A tryptophan set in a strand is the largest residue at this site on the target, a YdhG-like domain-containing protein. Around it, helices and loops present a mixture of small hydrophobic side chains and acidic ones. The binder is a nanobody, numbered sequentially along its chain rather than by an antibody scheme. All structures and binding effects here are computed, not measured.

Target sequence: MTTVADYVASLQPPLRQLAEQLCALVDDALPEATGALWHGHPTWSLGERPGRRPVCLVKAHTSSVTFGLWRGKEVSDGSGRLRAGSRAMASVKLGDTSDLDHTLFTDWLRQAYSLEAK

Starting nanobody: QLQLVETGGGLVKPGGSLRLSCVVSGFSVSKYRMAWVRQAPGKELEWVSSIMSNTGFIYYEDSVKGRFTISTDNAKNTLYLQMSSLKPEDTAVYYCARVGRAIHPPDASYDHWGQGTQVTVSS

Predicted complex (target, then binder):
């Protein structure tokens, strides 16, 4: 398993479709970032190698996909869907493709990019 | 300045093979979703295949799955389309295109194009 696409292909079908659509959303929203596996899951980073100046991650669990933002506590989120985590991180747990919100998630990603690019 | 240059088209018999190349300058093929798009005489543009080599996602239009292979050589900044088992209905001008970064995509939006290369499949 060497690429983000390989990671997604390895998932069970319900989560595979969700992760595939989410990763495509992230790719479109973060043209400045490199998407690669870091610590065994997709991570989009601004630095010269995976995990340097990271912006967001996608991680599949048994029945859900976590979409996390390293600077997520600093992201303005009118929806209330982001849940604060450790350090500056915040994330949302997704069960299926109906949980995706392209406009909302793109807005989160552009804010997270701006915070990390400073 | 951005430039996409397709080569490799030609006349081939049904069942034959061709490899199309698209040499890119002005941006990195690894950072953008890249596509092959074709237009048969009198028809609308038809998406054929796309690749996001940064993350490894590859997609094919149903009628070409198993016959065509899209790839990149990032060191040469080149996009390829290996076509095999060609059929008369594959006859078209093939374009290399960069997919634009639409925030709300129901449709693919292409912001830069090559000149196209003619593929003719005829007995």
């Amino acid at each position: 398993m060497t690429t983000v696409a390989d990671y997604v292909a390895s998932l069970q079908p319900p989560l595979r479709q969700l992760a595939e659509q989410l990763c495509a959303l992230v790719d479109d929203a973060l043209p400045e970032a490199t998407g690669a596996l870091w610590h065994g899951h997709p991570t989009w980073s601004l630095g010269e190698r995976p995990g340097r100046r990271p912006v967001c991650l996608v991680k599949a669990h048994t029945s859900s996909v976590t979409f996390g933002l390293w600077r997520g506590k600093e992201v303005s989120d009118g929806s209330g869907r982001l849940r604060a985590g450790s350090r500056a991180m915040a994330s949302v747990k997704l069960g299926d493709t109906s949980d995706l919100d392209h406009t909302l998630f793109t807005d989160w990603l552009r804010q997270a990019y701006s915070l990390e690019a400073k | 300045q951005l430039q996409l240059v397709e080569t490799g088209g030609g006349l081939v018999k049904p069942g034959g093979s061709l490899r199309l190349s698209c040499v890119v300058s002005g941006f990195s093929v690894s950072k953008y979703r890249m596509a092959w798009v074709r237009q048969a005489p009198g028809k609308e543009l038809e998406w054929v295949s796309s690749i996001m080599s940064n993350t490894g996602f590859i997609y094919y239009e149903d009628s070409v799955k198993g016959r065509f292979t899209i790839s990149t050589d990032n060191a040469k900044n080149t996009l390829y389309l290996q076509m095999s088992s060609l059929k008369p209905e594959d006859t078209a001008v093939y374009y290399c295109a960069r997919v634009g970064r639409a925030i709300h995509p129901p449709d693919a939006s292409y912001d830069h194009w090559g000149q196209g290369t003619q593929v003719t499949v005829s007995s």

At the start, the nanobody's CDR2 loop lays Met52, Asn54, Thr55, Phe57 and Tyr59 against the target. CDR1 contributes Lys31 and Arg33, while CDR3 makes contact through Arg101 and Pro105. Each variant changes one nanobody residue in the current lead, meaning the best design so far, and is compared with that lead.

The threonine 55 to tryptophan variant is predicted to bind far less avidly than the starting design. In CDR2, Thr55 nestles against the target's Val4, Asp27, Gly35 and Trp44, hydrogen bonds to Asp27, and pairs its backbone with that of Ala5. With tryptophan, no reliable binding pose emerges, probably because an indole ring cannot fit a space that threonine already fills.

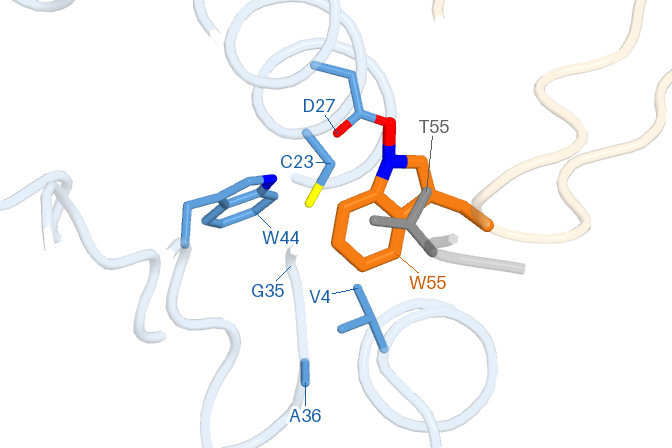
Threonine 55 to tryptophan, with the old side chain in gray, the new one in orange, and target residues including Val4, Asp27 and Trp44 in blue. In every panel, a dashed line is a polar contact in that particular model; the text goes by what most predictions agree on, which may be fewer bonds.

If histidine 104 to tyrosine goes ahead, the current lead is expected to remain the better binder. His104, in CDR3, only grazes the target's His102 and Thr103, yet the tyrosine variant cannot be placed with confidence. Such faint contacts do not explain the loss.

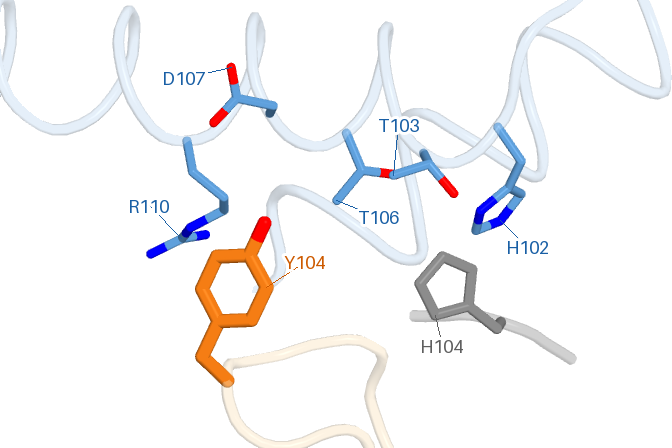
Histidine 104 to tyrosine, overlaid on the lead's pose near target His102 and Thr103.

The model suggests that phenylalanine 57 to arginine leaves affinity much lower than before. This CDR2 ring rests on the target's helical residues Val4, Ala5, Val8, Glu20 and Cys23, whereas the arginine variant has no convincing pose. The patch is mostly nonpolar, so burying a charge there probably costs more than Glu20 could repay.

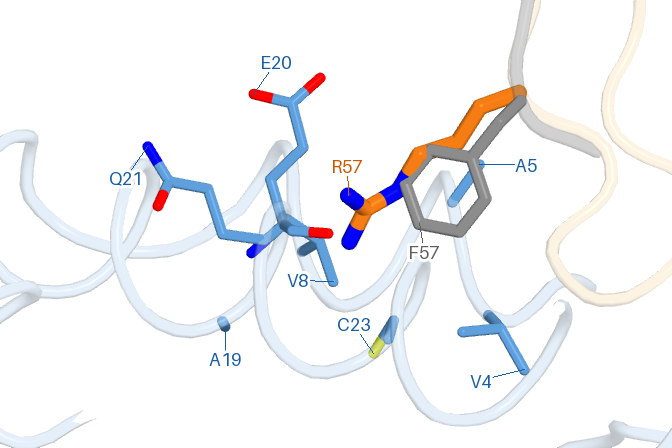
Phenylalanine 57 to arginine, overlaid on the lead's pose near target Val4, Val8, Glu20 and Cys23.

Let's talk about arginine 33 to leucine. It badly hurts predicted binding. Arg33, in CDR1, forms a salt bridge with the target's Asp28, and with leucine the modelled complex becomes uncertain. A shorter, uncharged side chain cannot pair with a carboxylate, which likely accounts for the drop.

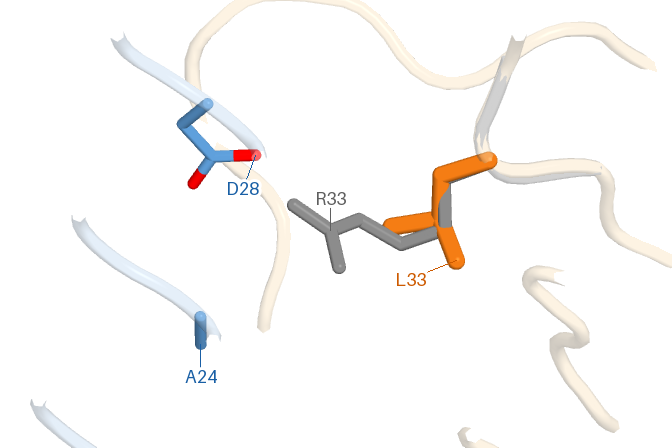
Arginine 33 to leucine, overlaid on the lead's pose near target Ala24 and Asp28.

The asparagine 54 to aspartate variant is expected to bind far more weakly than the current lead. Asn54, in CDR2, lies against the target's Thr34, while the variant settles into no dependable pose. Aspartate keeps the shape but exchanges a hydrogen bond donor for a negative charge, plausibly a poor trade near the target's Asp27 and Asp28.

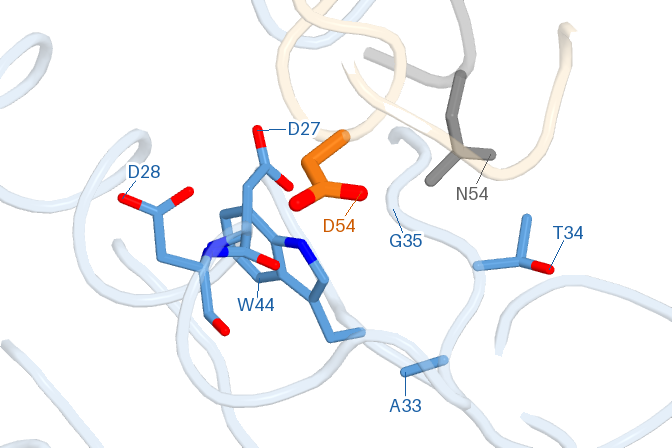
Asparagine 54 to aspartate, overlaid on the lead's pose near target Asp27, Asp28 and Thr34.

If we change proline 105 to glutamate, the current lead is predicted to be the better binder by a wide margin. Pro105, in CDR3, leans on the target's His102; the variant's placement is unresolved. Losing proline's rigidity may loosen the loop, and the target's Asp28 may repel the new carboxylate.

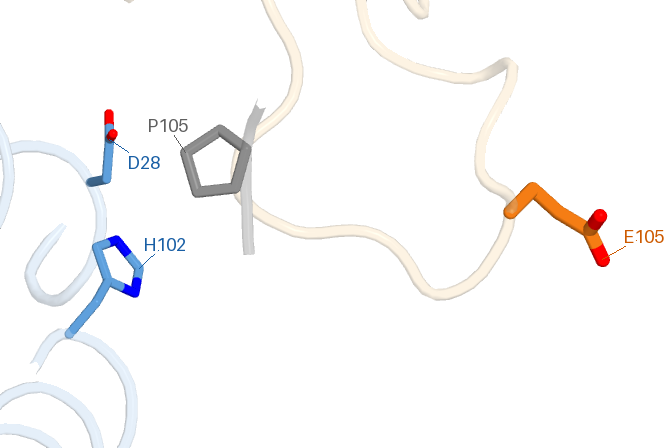
Proline 105 to glutamate, overlaid on the lead's pose near target Asp28 and His102.

The model suggests that glycine 100 to serine leaves affinity higher than before. Neither residue keeps a steady contact with the target, so contacts do not explain the gain. Serine is less flexible than glycine and might steady CDR3, though that is conjecture. This variant becomes the current lead.

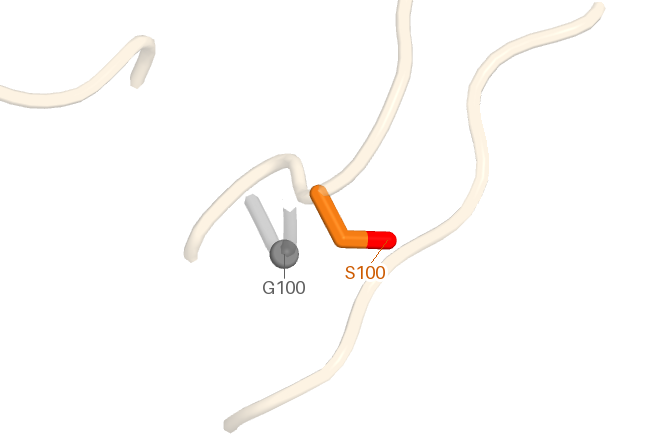
Glycine 100 to serine, with no target residue close enough to be drawn.

Let's talk about asparagine 54 to isoleucine. It sharply reduces modelled binding. In the current lead, Asn54 touches the target's Thr34 and hydrogen bonds to the backbone of Ala33 and Gly35 on either side. Isoleucine keeps only the packing. Nanobody Lys31 also loses its bond to target Thr34, and nanobody Thr55 its contact with target Trp44. Taken with the aspartate result, this points to a need for a neutral amide.

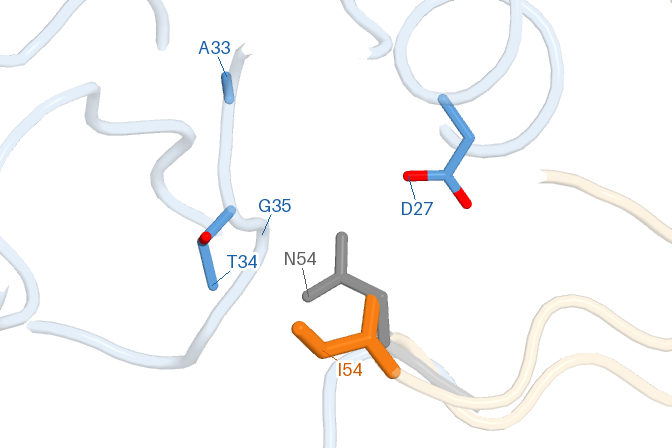
Asparagine 54 to isoleucine, beside target Ala33, Thr34 and Gly35.

The lysine 31 to tyrosine variant is predicted to bind much less avidly than the current lead. Lys31 reaches from CDR1 to hydrogen bond with the target's Thr34, but tyrosine yields no trustworthy complex. A rigid ring probably cannot follow the path of a flexible, positively charged chain.

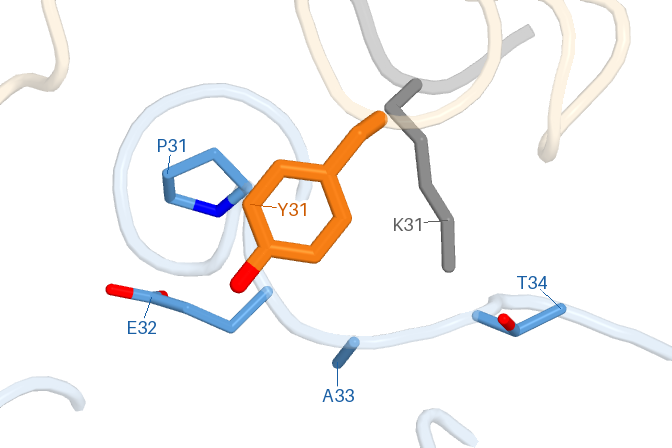
Lysine 31 to tyrosine, beside target Pro31, Glu32, Ala33 and Thr34.

If phenylalanine 57 to lysine goes ahead, the current lead is expected to stay far stronger as a binder. The lead's ring covers the target's Val4, Ala5, Val8 and Cys23, and with lysine the pose is in doubt. As with arginine, a positive charge seems ill suited to this hydrophobic surface.

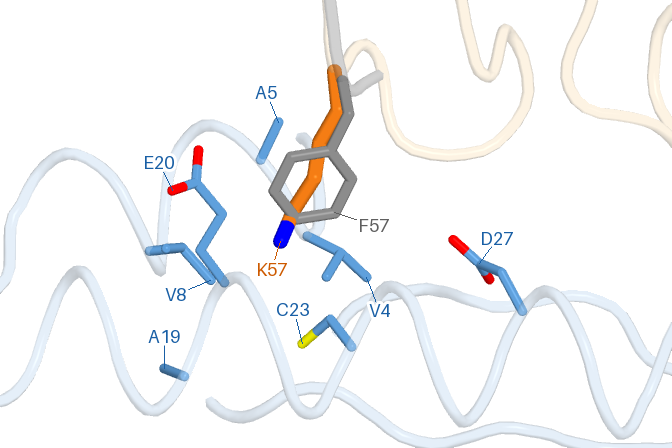
Phenylalanine 57 to lysine, overlaid on the lead's pose near target Val4, Ala5, Val8 and Cys23.

The model suggests that lysine 31 to arginine raises affinity. Arginine keeps the hydrogen bond to target Thr34, adds another to the backbone of target Ala33, and rests against target Pro31. Elsewhere, nanobody Ile103 comes to touch target Gln21. Unlike tyrosine, arginine preserves charge and flexibility, and its broad guanidinium group probably helps by reaching neighboring acceptors at once. Arg31 joins Ser100 in the current lead.

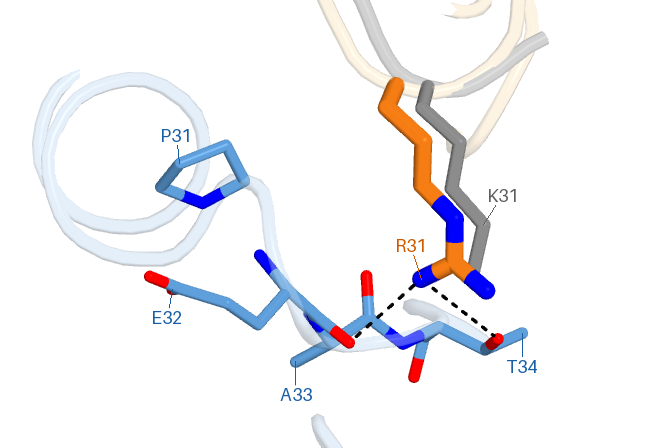
Lysine 31 to arginine, beside target Pro31, Ala33 and Thr34.

Let's talk about methionine 52 to asparagine. It greatly weakens predicted binding. In CDR2, methionine's packing against target Asp27 gives way to a hydrogen bond with the same residue, and the pose shifts. Nanobody Ile103 gains a backbone hydrogen bond to target Asp28, but nanobody Arg31 and Asn54 lose their bonds to the backbone of target Ala33, and nanobody Tyr32 leaves target Pro31. The new bonds apparently cannot make up for those displaced contacts.

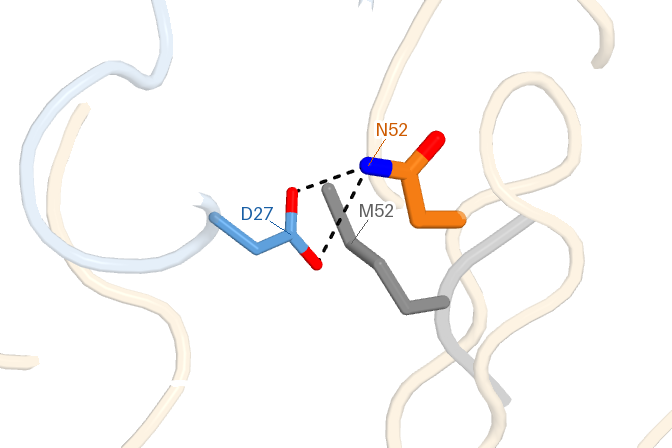
Methionine 52 to asparagine, beside target Asp27.

The phenylalanine 57 to aspartate variant is computed to bind far less tightly than the current lead. The ring that covers target Val4, Ala5, Val8 and Cys23 is gone, and no credible pose remains. Since charges of either sign fare poorly here, the likely common cause is the loss of a large nonpolar surface.

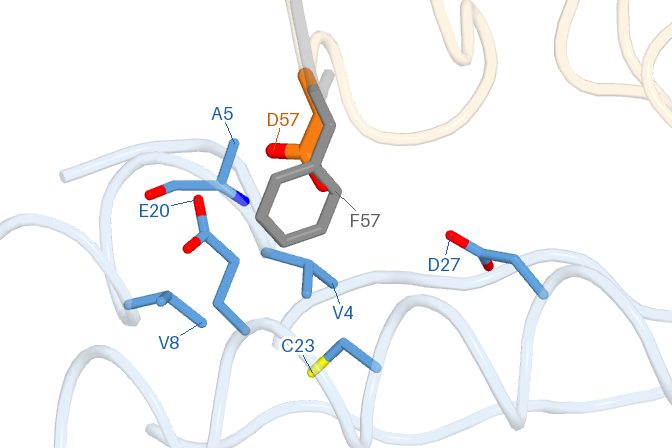
Phenylalanine 57 to aspartate, overlaid on the lead's pose near target Val4, Val8, Glu20 and Cys23.

If we change glycine 56 to glutamate, the current lead is predicted to remain much the better binder. Gly56 merely brushes target Ala5, yet the variant cannot be positioned reliably. Lying between Thr55 and Phe57, glycine may let CDR2 turn tightly, and a long acidic side chain could distort that turn or crowd the target.

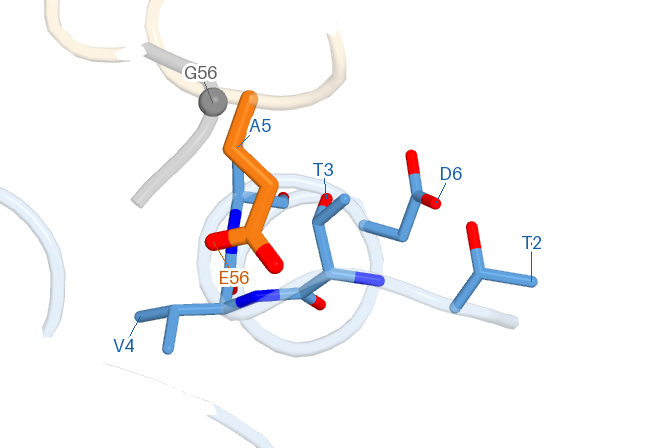
Glycine 56 to glutamate, overlaid on the lead's pose near target Thr3, Ala5 and Asp6.

The model suggests that arginine 101 to glycine leaves affinity far lower than before. In the current lead, this CDR3 arginine both lies against and hydrogen bonds to the target's His102. With glycine, the binding mode is unclear. Removing the side chain forfeits those contacts and may also make the loop too mobile.

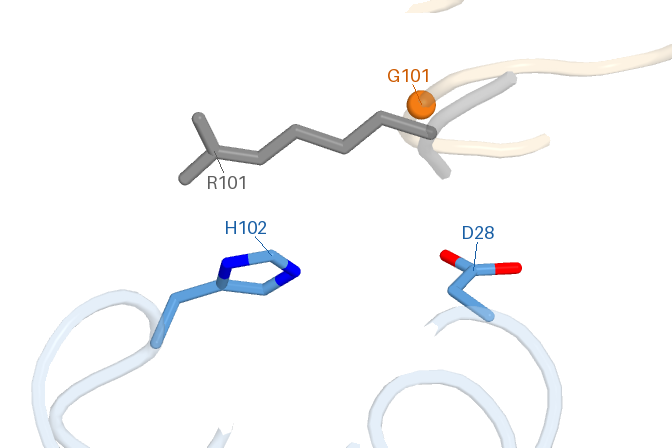
Arginine 101 to glycine, overlaid on the lead's pose near target Asp28 and His102.

Let's talk about alanine 102 to tryptophan. It helps predicted binding. This CDR3 position retains its backbone hydrogen bond to target Asp28, and the indole now lies on target Ala24, although nanobody Ile103 loses touch with target Gln21. A small alanine on a helix plausibly leaves room for a broad ring to cover it. Trp102 is carried forward in the current lead.

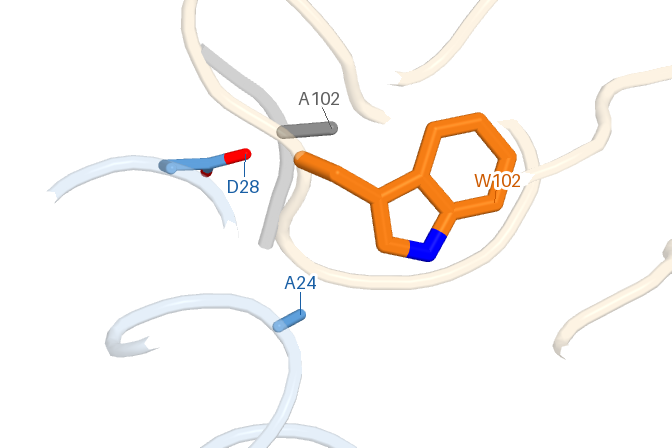
Alanine 102 to tryptophan, beside target Ala24 and Asp28.

The threonine 55 to glutamine variant is expected to bind far less avidly than the current lead. Glutamine preserves the hydrogen bonds to target Ala5 and Asp27 and the packing against Val4 and Gly35, but no longer packs against Asp27 or Trp44. Nanobody Arg31 gains bonds to the backbone of target Pro31 and Glu32, while nanobody Asn54 loses its hold on target Ala33, Thr34 and Gly35. As with tryptophan, size is the likely problem, here dislodging a neighbor.

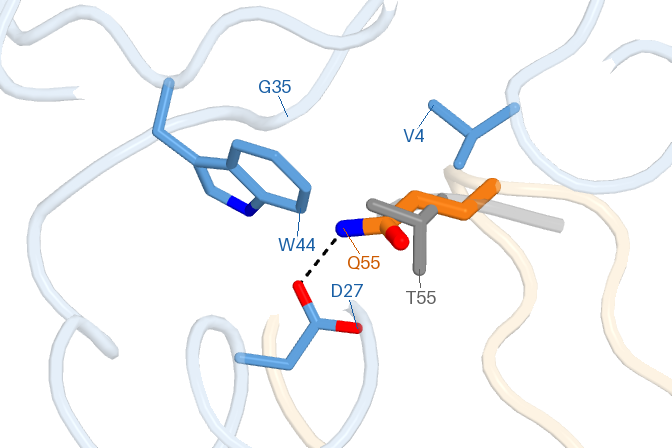
Threonine 55 to glutamine, beside target Val4, Asp27, Gly35 and Trp44.

The best design of the series combines glycine 100 to serine, lysine 31 to arginine and alanine 102 to tryptophan. It is predicted to bind far better than the start, with a confidently modelled interface.

Final nanobody: QLQLVETGGGLVKPGGSLRLSCVVSGFSVSRYRMAWVRQAPGKELEWVSSIMSNTGFIYYEDSVKGRFTISTDNAKNTLYLQMSSLKPEDTAVYYCARVSRWIHPPDASYDHWGQGTQVTVSS

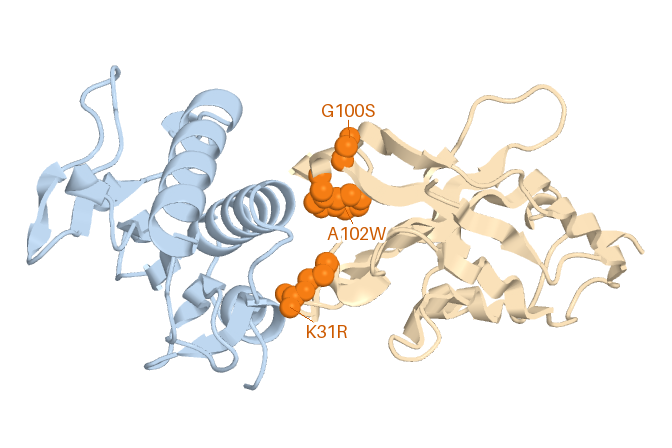
The whole final complex, with the target in pale blue, the nanobody in pale orange, and its changed side chains Arg31, Ser100 and Trp102 as orange spheres.

For this target, the predictions favor a closely fitted CDR2. That means an aromatic ring at nanobody position 57 over target Val4, Ala5, Val8 and Cys23, a compact threonine at 55 beside target Trp44, and a neutral amide at 54 facing the backbone of target Ala33 and Gly35. Methionine at 52 and glycine at 56 appear to support that fit. Nanobody Tyr59 hydrogen bonds to target Glu20, though no variant tests its importance.

Around this core, the predictions favor arginines: at 31 for target Ala33 and Thr34, at 101 for target His102, and at 33 for a salt bridge, made with target Asp28 at the start and Asp27 in the final design. In CDR3, they prefer tryptophan at 102 over target Ala24, along with serine at 100, histidine at 104 and proline at 105. They argue against charge at 57, extra bulk at 55, tyrosine at 31, acidic side chains at 54, 56 or 105, and new hydrogen bonds that come at the expense of neighboring contacts.